Substitutions in a nanobody against an archaeal PD-(D/E)XK protein

The target is a PD-(D/E)XK endonuclease-like domain-containing protein from a Methanomicrobiales archaeon.

Target sequence: MQRVKQEFCELPFVITFNGKRVTGKIDRLCERGDGTWMVIDYKSEGVVPEEYALVAETYAVSMGIYVEAARQILPGKTVEGWLYFTETGEFWNAGT

Starting nanobody, numbered sequentially along the chain: QVQLQESGGGLVQAGGSLRLSCAASRSLDDIFATNWYRQPPGMQRELVATINSLGSTAYADSVKGRFTISRDRARNTVYLQMNSLKPEDTGVYYCNAKVLREEVVEVLDYWGQGTQVTVSS

The predicted pose of the binder on its target:
Amino acid sequence: MQRVKQEFCELPFVITFNGKRVTGKIDRLCERGDGTWMVIDYKSEGVVPEEYALVAETYAVSMGIYVEAARQILPGKTVEGWLYFTETGEFWNAGT
Amino acid sequence: QVQLQESGGGLVQAGGSLRLSCAASRSLDDIFATNWYRQPPGMQRELVATINSLGSTAYADSVKGRFTISRDRARNTVYLQMNSLKPEDTGVYYCNAKVLREEVVEVLDYWGQGTQVTVSS
Repeated sequence: MQRVKQEFCELPFVITFNGKRVTGKIDRLCERGDGTWMVIDYKSEGVVPEEYALVAETYAVSMGIYVEAARQILPGKTVEGWLYFTETGEFWNAGT
Repeated sequence: QVQLQESGGGLVQAGGSLRLSCAASRSLDDIFATNWYRQPPGMQRELVATINSLGSTAYADSVKGRFTISRDRARNTVYLQMNSLKPEDTGVYYCNAKVLREEVVEVLDYWGQGTQVTVSS
């Protein structure tokens, strides 16, 4: 990831999801130079590159909730979900 | 708050099959992902298969085409069908459940006790 325009770390949120009040915290929410916002969820477990797709599938549900929270916070903005694997320093696009 | 009980491990000759079961103490709809890990002798635990609450599955390259993860919602049980077993599949197999804390998006991990799989050559 190159330069970002804005970023928020450990961003708490409160949203309505499926008719329920849901709270949580986004590890990192940042705006790229092109105006796209990235929800970044950190994975600190020892994940090797061969496992990235497997881990992304494992966490798809919770990522979906984080992306929805960011979309409610940032109406009208493009939001992408990303995993960051802290042991290797690599990003993985988990989609929208 | 989620108890997982693995079963189905044992000794099998290379080329054989086993089916592992992981019975959960609560509805699989409350578990956003169930995983099978394995720990080969003297090695680190590795993720081999995942099934999420949306029904999507993924596999480690080393087991693709040989292993199938599935679930039975009525019995709150996740299965790992292991076919064409090889000696390198030997290890302790663990069931892992990932659960969101109620009304808070916080991931909690629950682990079973493990079941031994030994594949003889």

Every structure and binding outcome here is a computational prediction, and none comes from an assay.

Is the predicted effect on affinity of changing the binder's threonine 50 to leucine and serine 56 to tyrosine positive, negative, or null? Strongly negative. In CDR2, Thr50 rests against target Leu54 and Glu57 and hydrogen-bonds to target Thr58, while Ser56 hydrogen-bonds to target Glu57. The variant cannot be placed reliably on the target. Bulkier side chains may disrupt these polar contacts, though their separate effects are unknown. The starting design remains the parent sequence, on which the next step builds.

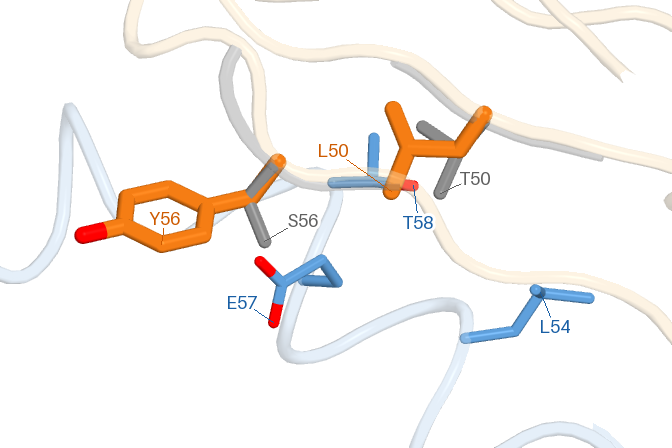
Threonine 50 to leucine and serine 56 to tyrosine, overlaid on the parent's pose, with old side chains gray, new ones orange, and target Leu54, Glu57 and Thr58 blue. These views use one predicted model apiece and draw its polar contacts as dashes; a bond that most other predictions lack is treated as absent in the text.

Is the binder expected to keep, gain or lose binding on changing alanine 58 to threonine? Likely to lose binding. This CDR2 position still touches target Leu54 and Glu57, but the hydrogen bonds from binder Asn35 and Thr50 to target Thr58 vanish, as does the one from binder Ser56 to target Glu57. The larger, branched side chain probably nudges the surfaces out of register.

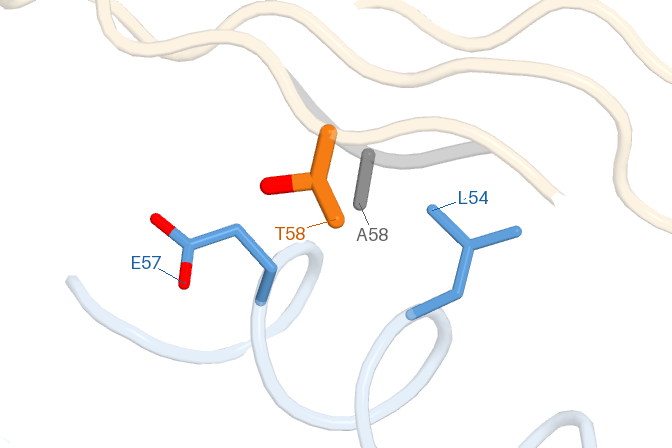
Alanine 58 to threonine, beside target Leu54 and Glu57.

Does changing threonine 50 to histidine enhance predicted affinity over the parent sequence? No, it is greatly diminished. No dependable binding arrangement emerges. Since this substitution stands alone, it shows that binder position 50 is sensitive: an imidazole ring presumably cannot fit where threonine's small hydroxyl reaches target Thr58.

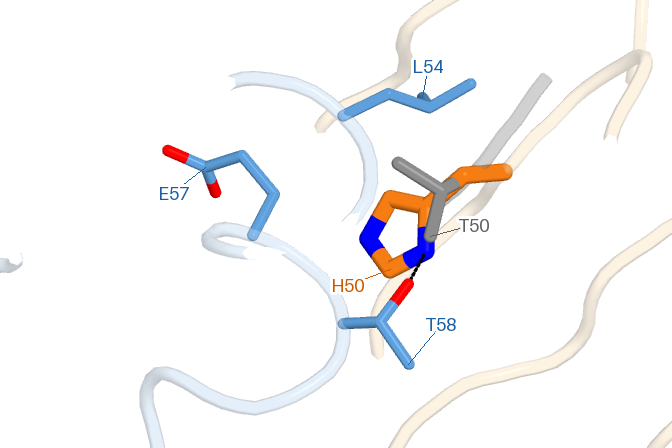
Threonine 50 to histidine, with target Leu54, Glu57 and Thr58.

Where does the valine 104 to isoleucine variant land in predicted binding, relative to the parent sequence? On par. Either side chain at this CDR3 position only grazes target Thr23, so the extra carbon seems to have little to press against. The substitution is not kept.

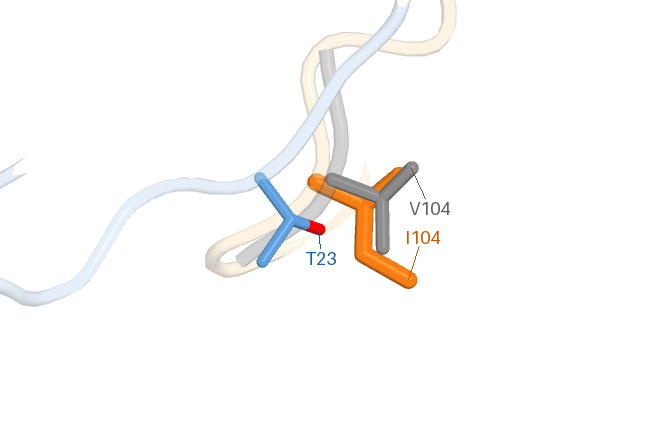
Valine 104 to isoleucine, near target Thr23.

Do threonine 50 to isoleucine and serine 53 to proline have a positive, negative, or null effect on computed affinity? Negative, by a wide margin. The variant's position on the target becomes uncertain. Isoleucine branches like threonine but lacks the hydroxyl that bonds to target Thr58. Binder Ser53 only brushes target Val61, yet proline could reshape CDR2, so either substitution may contribute.

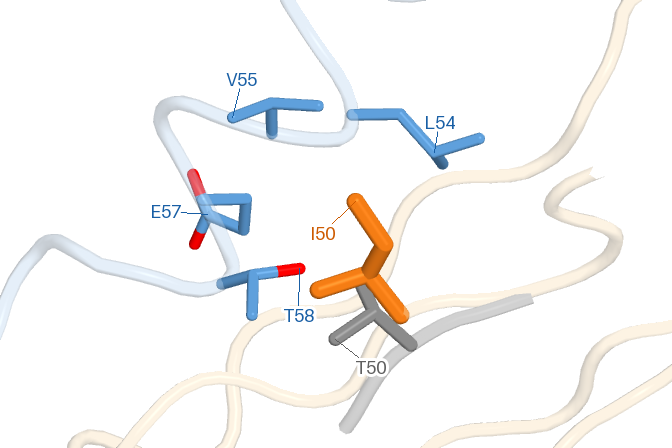
Threonine 50 to isoleucine, overlaid on the parent's pose, with target Leu54, Val55, Glu57 and Thr58.

Should we expect binding to be kept, gained or lost with serine 56 to leucine and glutamate 103 to isoleucine? Likely lost, and heavily. The modelling gives no trustworthy complex. Leucine cannot replace serine's hydrogen bond to target Glu57. Binder Glu103 holds target Thr23 through its backbone, which isoleucine could in principle also do, so the old contacts leave its share of the loss unclear.

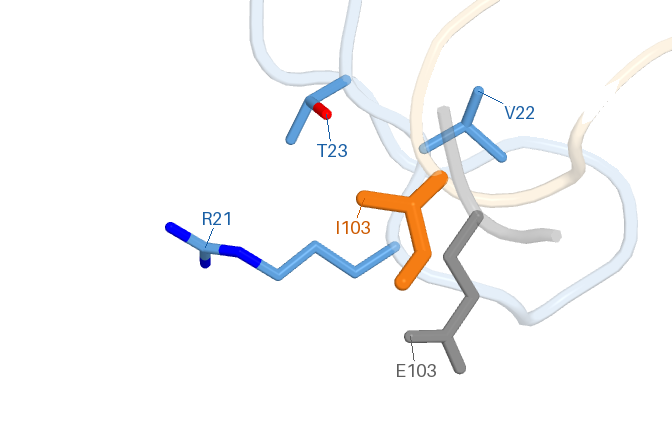
Glutamate 103 to isoleucine, overlaid on the parent's pose, with target Arg21, Val22 and Thr23.

Does the glutamate 103 to aspartate variant show enhanced modelled affinity? No, comparable. The shorter acid keeps the backbone hydrogen bonds to Thr23 on the target's strand, although binder Ser56 loses some contact with target Glu57. Side-chain length appears to matter little between these two acids, and the parent sequence keeps Glu103.

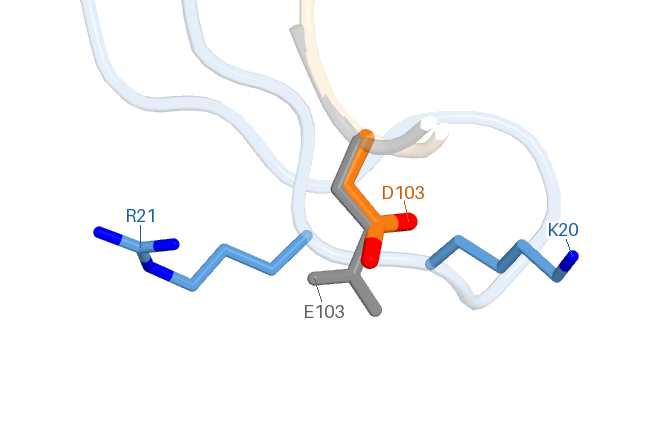
Glutamate 103 to aspartate, with target Lys20 and Arg21.

Where do serine 56 to arginine and valine 104 to threonine put predicted binding, relative to the parent sequence? Above it. Arg56 replaces serine's hydrogen bond with a salt bridge to Glu57 on the target's helix, while Thr104 only skims target Val22 and Thr23. Pairing opposite charges is the more plausible source of the gain, but neither substitution is tested alone. Both enter the parent sequence.

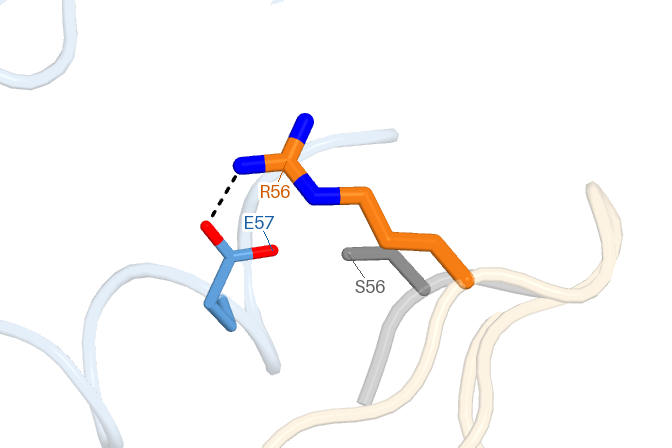
Serine 56 to arginine, with target Glu57.

Is the effect of valine 105 to isoleucine on predicted affinity positive, negative, or null? Positive. In CDR3, Val105 sits between the target's strands and helix, against Phe13, Ser62, Ile65 and Tyr66, with its backbone bonded to that of target Thr23. Isoleucine preserves all of this and also reaches target Gly24. Its extra carbon probably fills this largely hydrophobic pocket more completely, and it is carried forward.

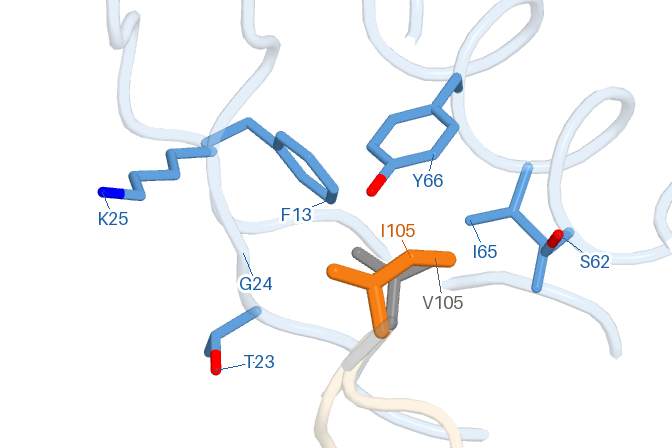
Valine 105 to isoleucine, among target Phe13, Thr23, Gly24, Lys25, Ser62, Ile65 and Tyr66.

Would you expect changing the binder's tyrosine 59 to glutamine to keep, gain or lose binding? Likely to keep it. Both residues make only glancing contact with target Leu54, suggesting that this CDR2 ring adds little to the interface. The parent sequence stays as it is.

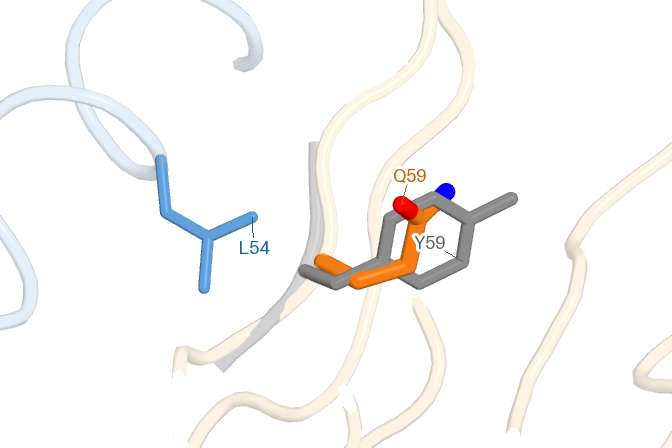
Binder tyrosine 59 to glutamine, near target Leu54.

Is computed affinity enhanced by threonine 50 to isoleucine together with lysine 98 to threonine? No, it is sharply diminished. The variant has no reliable placement. In the parent sequence, Lys98 of CDR3 lies against target Thr58 and Tyr59 and hydrogen-bonds to the latter. Threonine is probably too short to do so, and Ile50 has no hydroxyl for target Thr58. The cost of losing the lysine cannot be separated out.

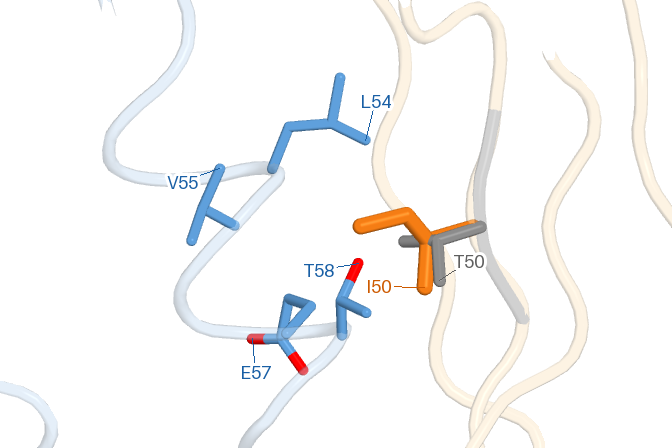
Threonine 50 to isoleucine, superimposed on the parent's pose beside target Leu54, Val55, Glu57 and Thr58.

Where is a variant with threonine 104 to proline and isoleucine 105 to valine predicted to land against the parent sequence? Far below it. Val105 undoes an earlier gain and here loses contact with target Ser62 and Ile65. Pro104 scarcely meets the target, but the backbone pairing with target Thr23 shifts from binder Glu103 to Glu102. Proline's rigid backbone may distort the loop, compounding the poorer filling of the pocket.

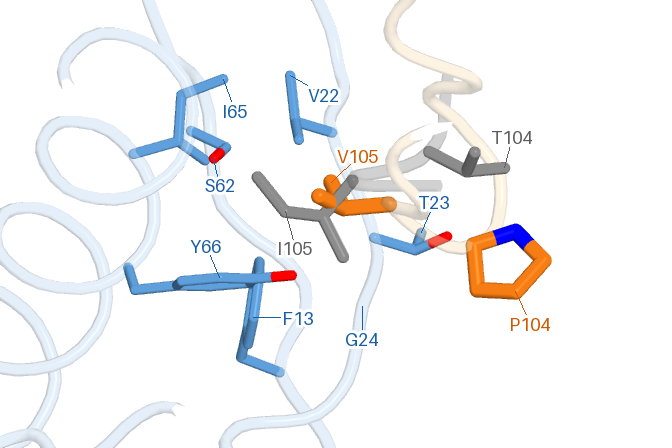
Isoleucine 105 to valine and threonine 104 to proline, with target Phe13, Val22, Thr23, Gly24, Ser62, Ile65 and Tyr66.

Is the modelled effect on affinity of threonine 50 to aspartate and arginine 56 to tyrosine positive, negative, or null? Strongly negative. With no credible complex to inspect, the reason must be inferred. Tyrosine cannot form the salt bridge to target Glu57, and aspartate brings a negative charge near that same glutamate, so attraction may give way to repulsion.

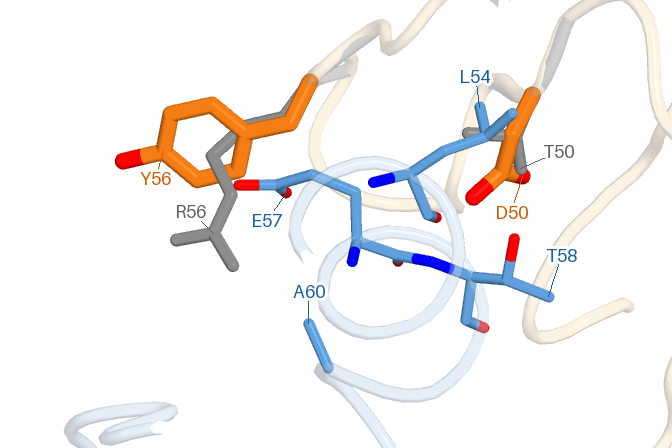
Arginine 56 to tyrosine and threonine 50 to aspartate, overlaid on the parent's pose, with target Leu54, Glu57, Thr58 and Ala60.

Is the leucine 100 to valine variant expected to keep, gain or lose binding? Likely to lose a great deal. Binder Leu100 only brushes target Ile65, and valine makes no consistent contact, while binder Phe32 and Ile105 actually gain contacts. These changes do not explain so large a loss; leucine may help maintain the shape of CDR3.

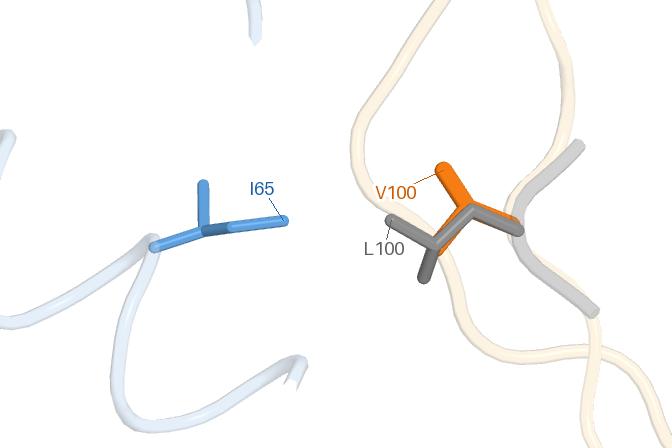
Leucine 100 to valine, near target Ile65.

Do phenylalanine 32 to methionine and glutamate 102 to glycine enhance predicted affinity over the parent sequence? Yes, it is enhanced. In CDR1, Met32 keeps the ring's contacts with target Tyr59 and Val61 and adds Ser62, while binder Ile105 now reaches target Val22. Position 102 has no lasting target contact before or after. Flexible methionine may fit the helix better, and glycine may ease the CDR3 turn, but the gain belongs to the pair. Both are carried forward.

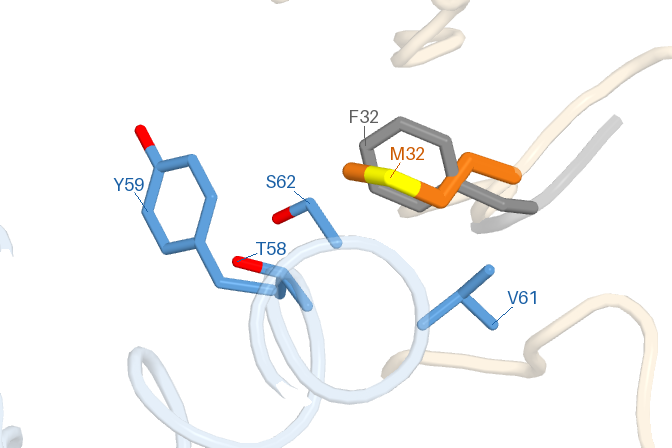
Phenylalanine 32 to methionine, with target Thr58, Tyr59, Val61 and Ser62.

Where does computed binding land with glutamate 103 to glycine and threonine 104 to leucine? Below that of the parent sequence. In this parent, Glu103 forms a salt bridge with target Arg21. Glycine keeps the backbone pairing with target Thr23 but gives up that bridge, and binder Ile105 loses contact with target Ser62. Leu104 only grazes target Thr23 and Gly24, apparently offering little in return, though either substitution could be responsible.

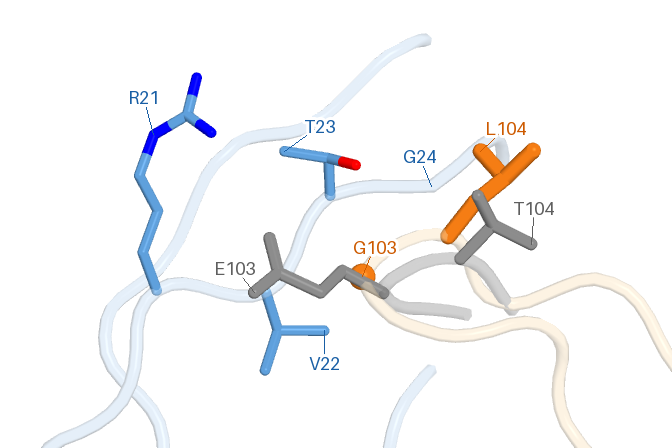
Glutamate 103 to glycine and threonine 104 to leucine, with target Arg21, Val22, Thr23 and Gly24.

Does isoleucine 105 to tyrosine have a positive, negative, or null effect on predicted affinity? A large negative one. Tyr105 touches target Val22 and Ile65 and makes a backbone hydrogen bond to target Tyr66, but no longer nestles against target Phe13, Ser62 or Tyr66. Binder positions 103 and 105 both lose their backbone pairing with target Thr23. The ring seems too large for the pocket and may lever the loop off the strand.

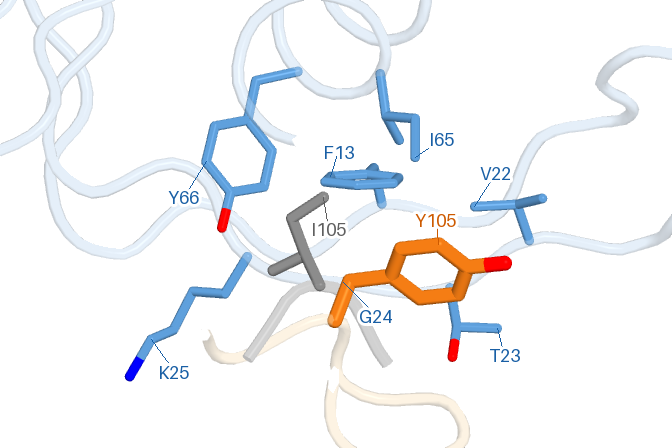
Isoleucine 105 to tyrosine, with target Phe13, Val22, Thr23, Gly24, Lys25, Ile65 and Tyr66.

The best design overall carries Met32, Arg56, Gly102, Thr104 and Ile105. It is predicted to bind far better than the starting nanobody, and its interface is modelled with confidence.

Final sequence: QVQLQESGGGLVQAGGSLRLSCAASRSLDDIMATNWYRQPPGMQRELVATINSLGRTAYADSVKGRFTISRDRARNTVYLQMNSLKPEDTGVYYCNAKVLRGETIEVLDYWGQGTQVTVSS

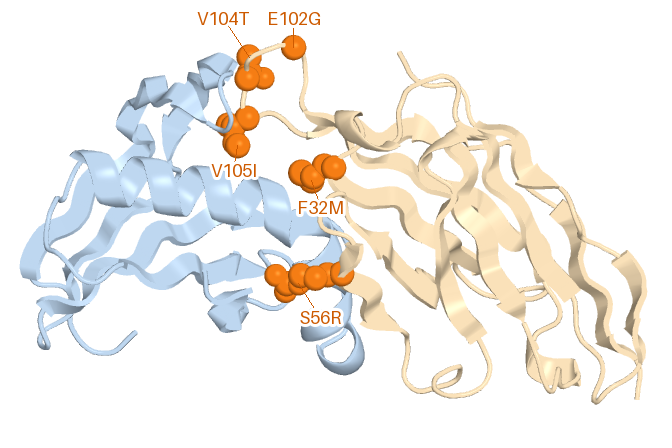
The whole final complex, with the target pale blue, the binder pale orange, and side chains that differ from the start as orange spheres.

The predictions favor a binder that holds both the target's helical surface and its neighboring strand. Against the helix, they favor small residues: threonine at binder position 50, beside target Thr58, and alanine at position 58. Around these, positively charged Arg56 pairs with target Glu57, flexible, hydrophobic Met32 covers target Tyr59, Val61 and Ser62, and Lys98 hydrogen-bonds to target Tyr59, although the evidence for these three comes from paired substitutions.

Along the strand, the predictions favor backbone pairing from binder positions 103 and 105 to target Thr23, an acidic residue at 103 near target Arg21, and isoleucine at 105, which suits the pocket better than valine or tyrosine. Binder position 59 tolerates glutamine, and 104 accepts valine, isoleucine or threonine. The changes to avoid are replacing Thr50, enlarging Ala58, shortening Leu100 to valine, placing a large ring at 105 and, less certainly, putting proline at 104.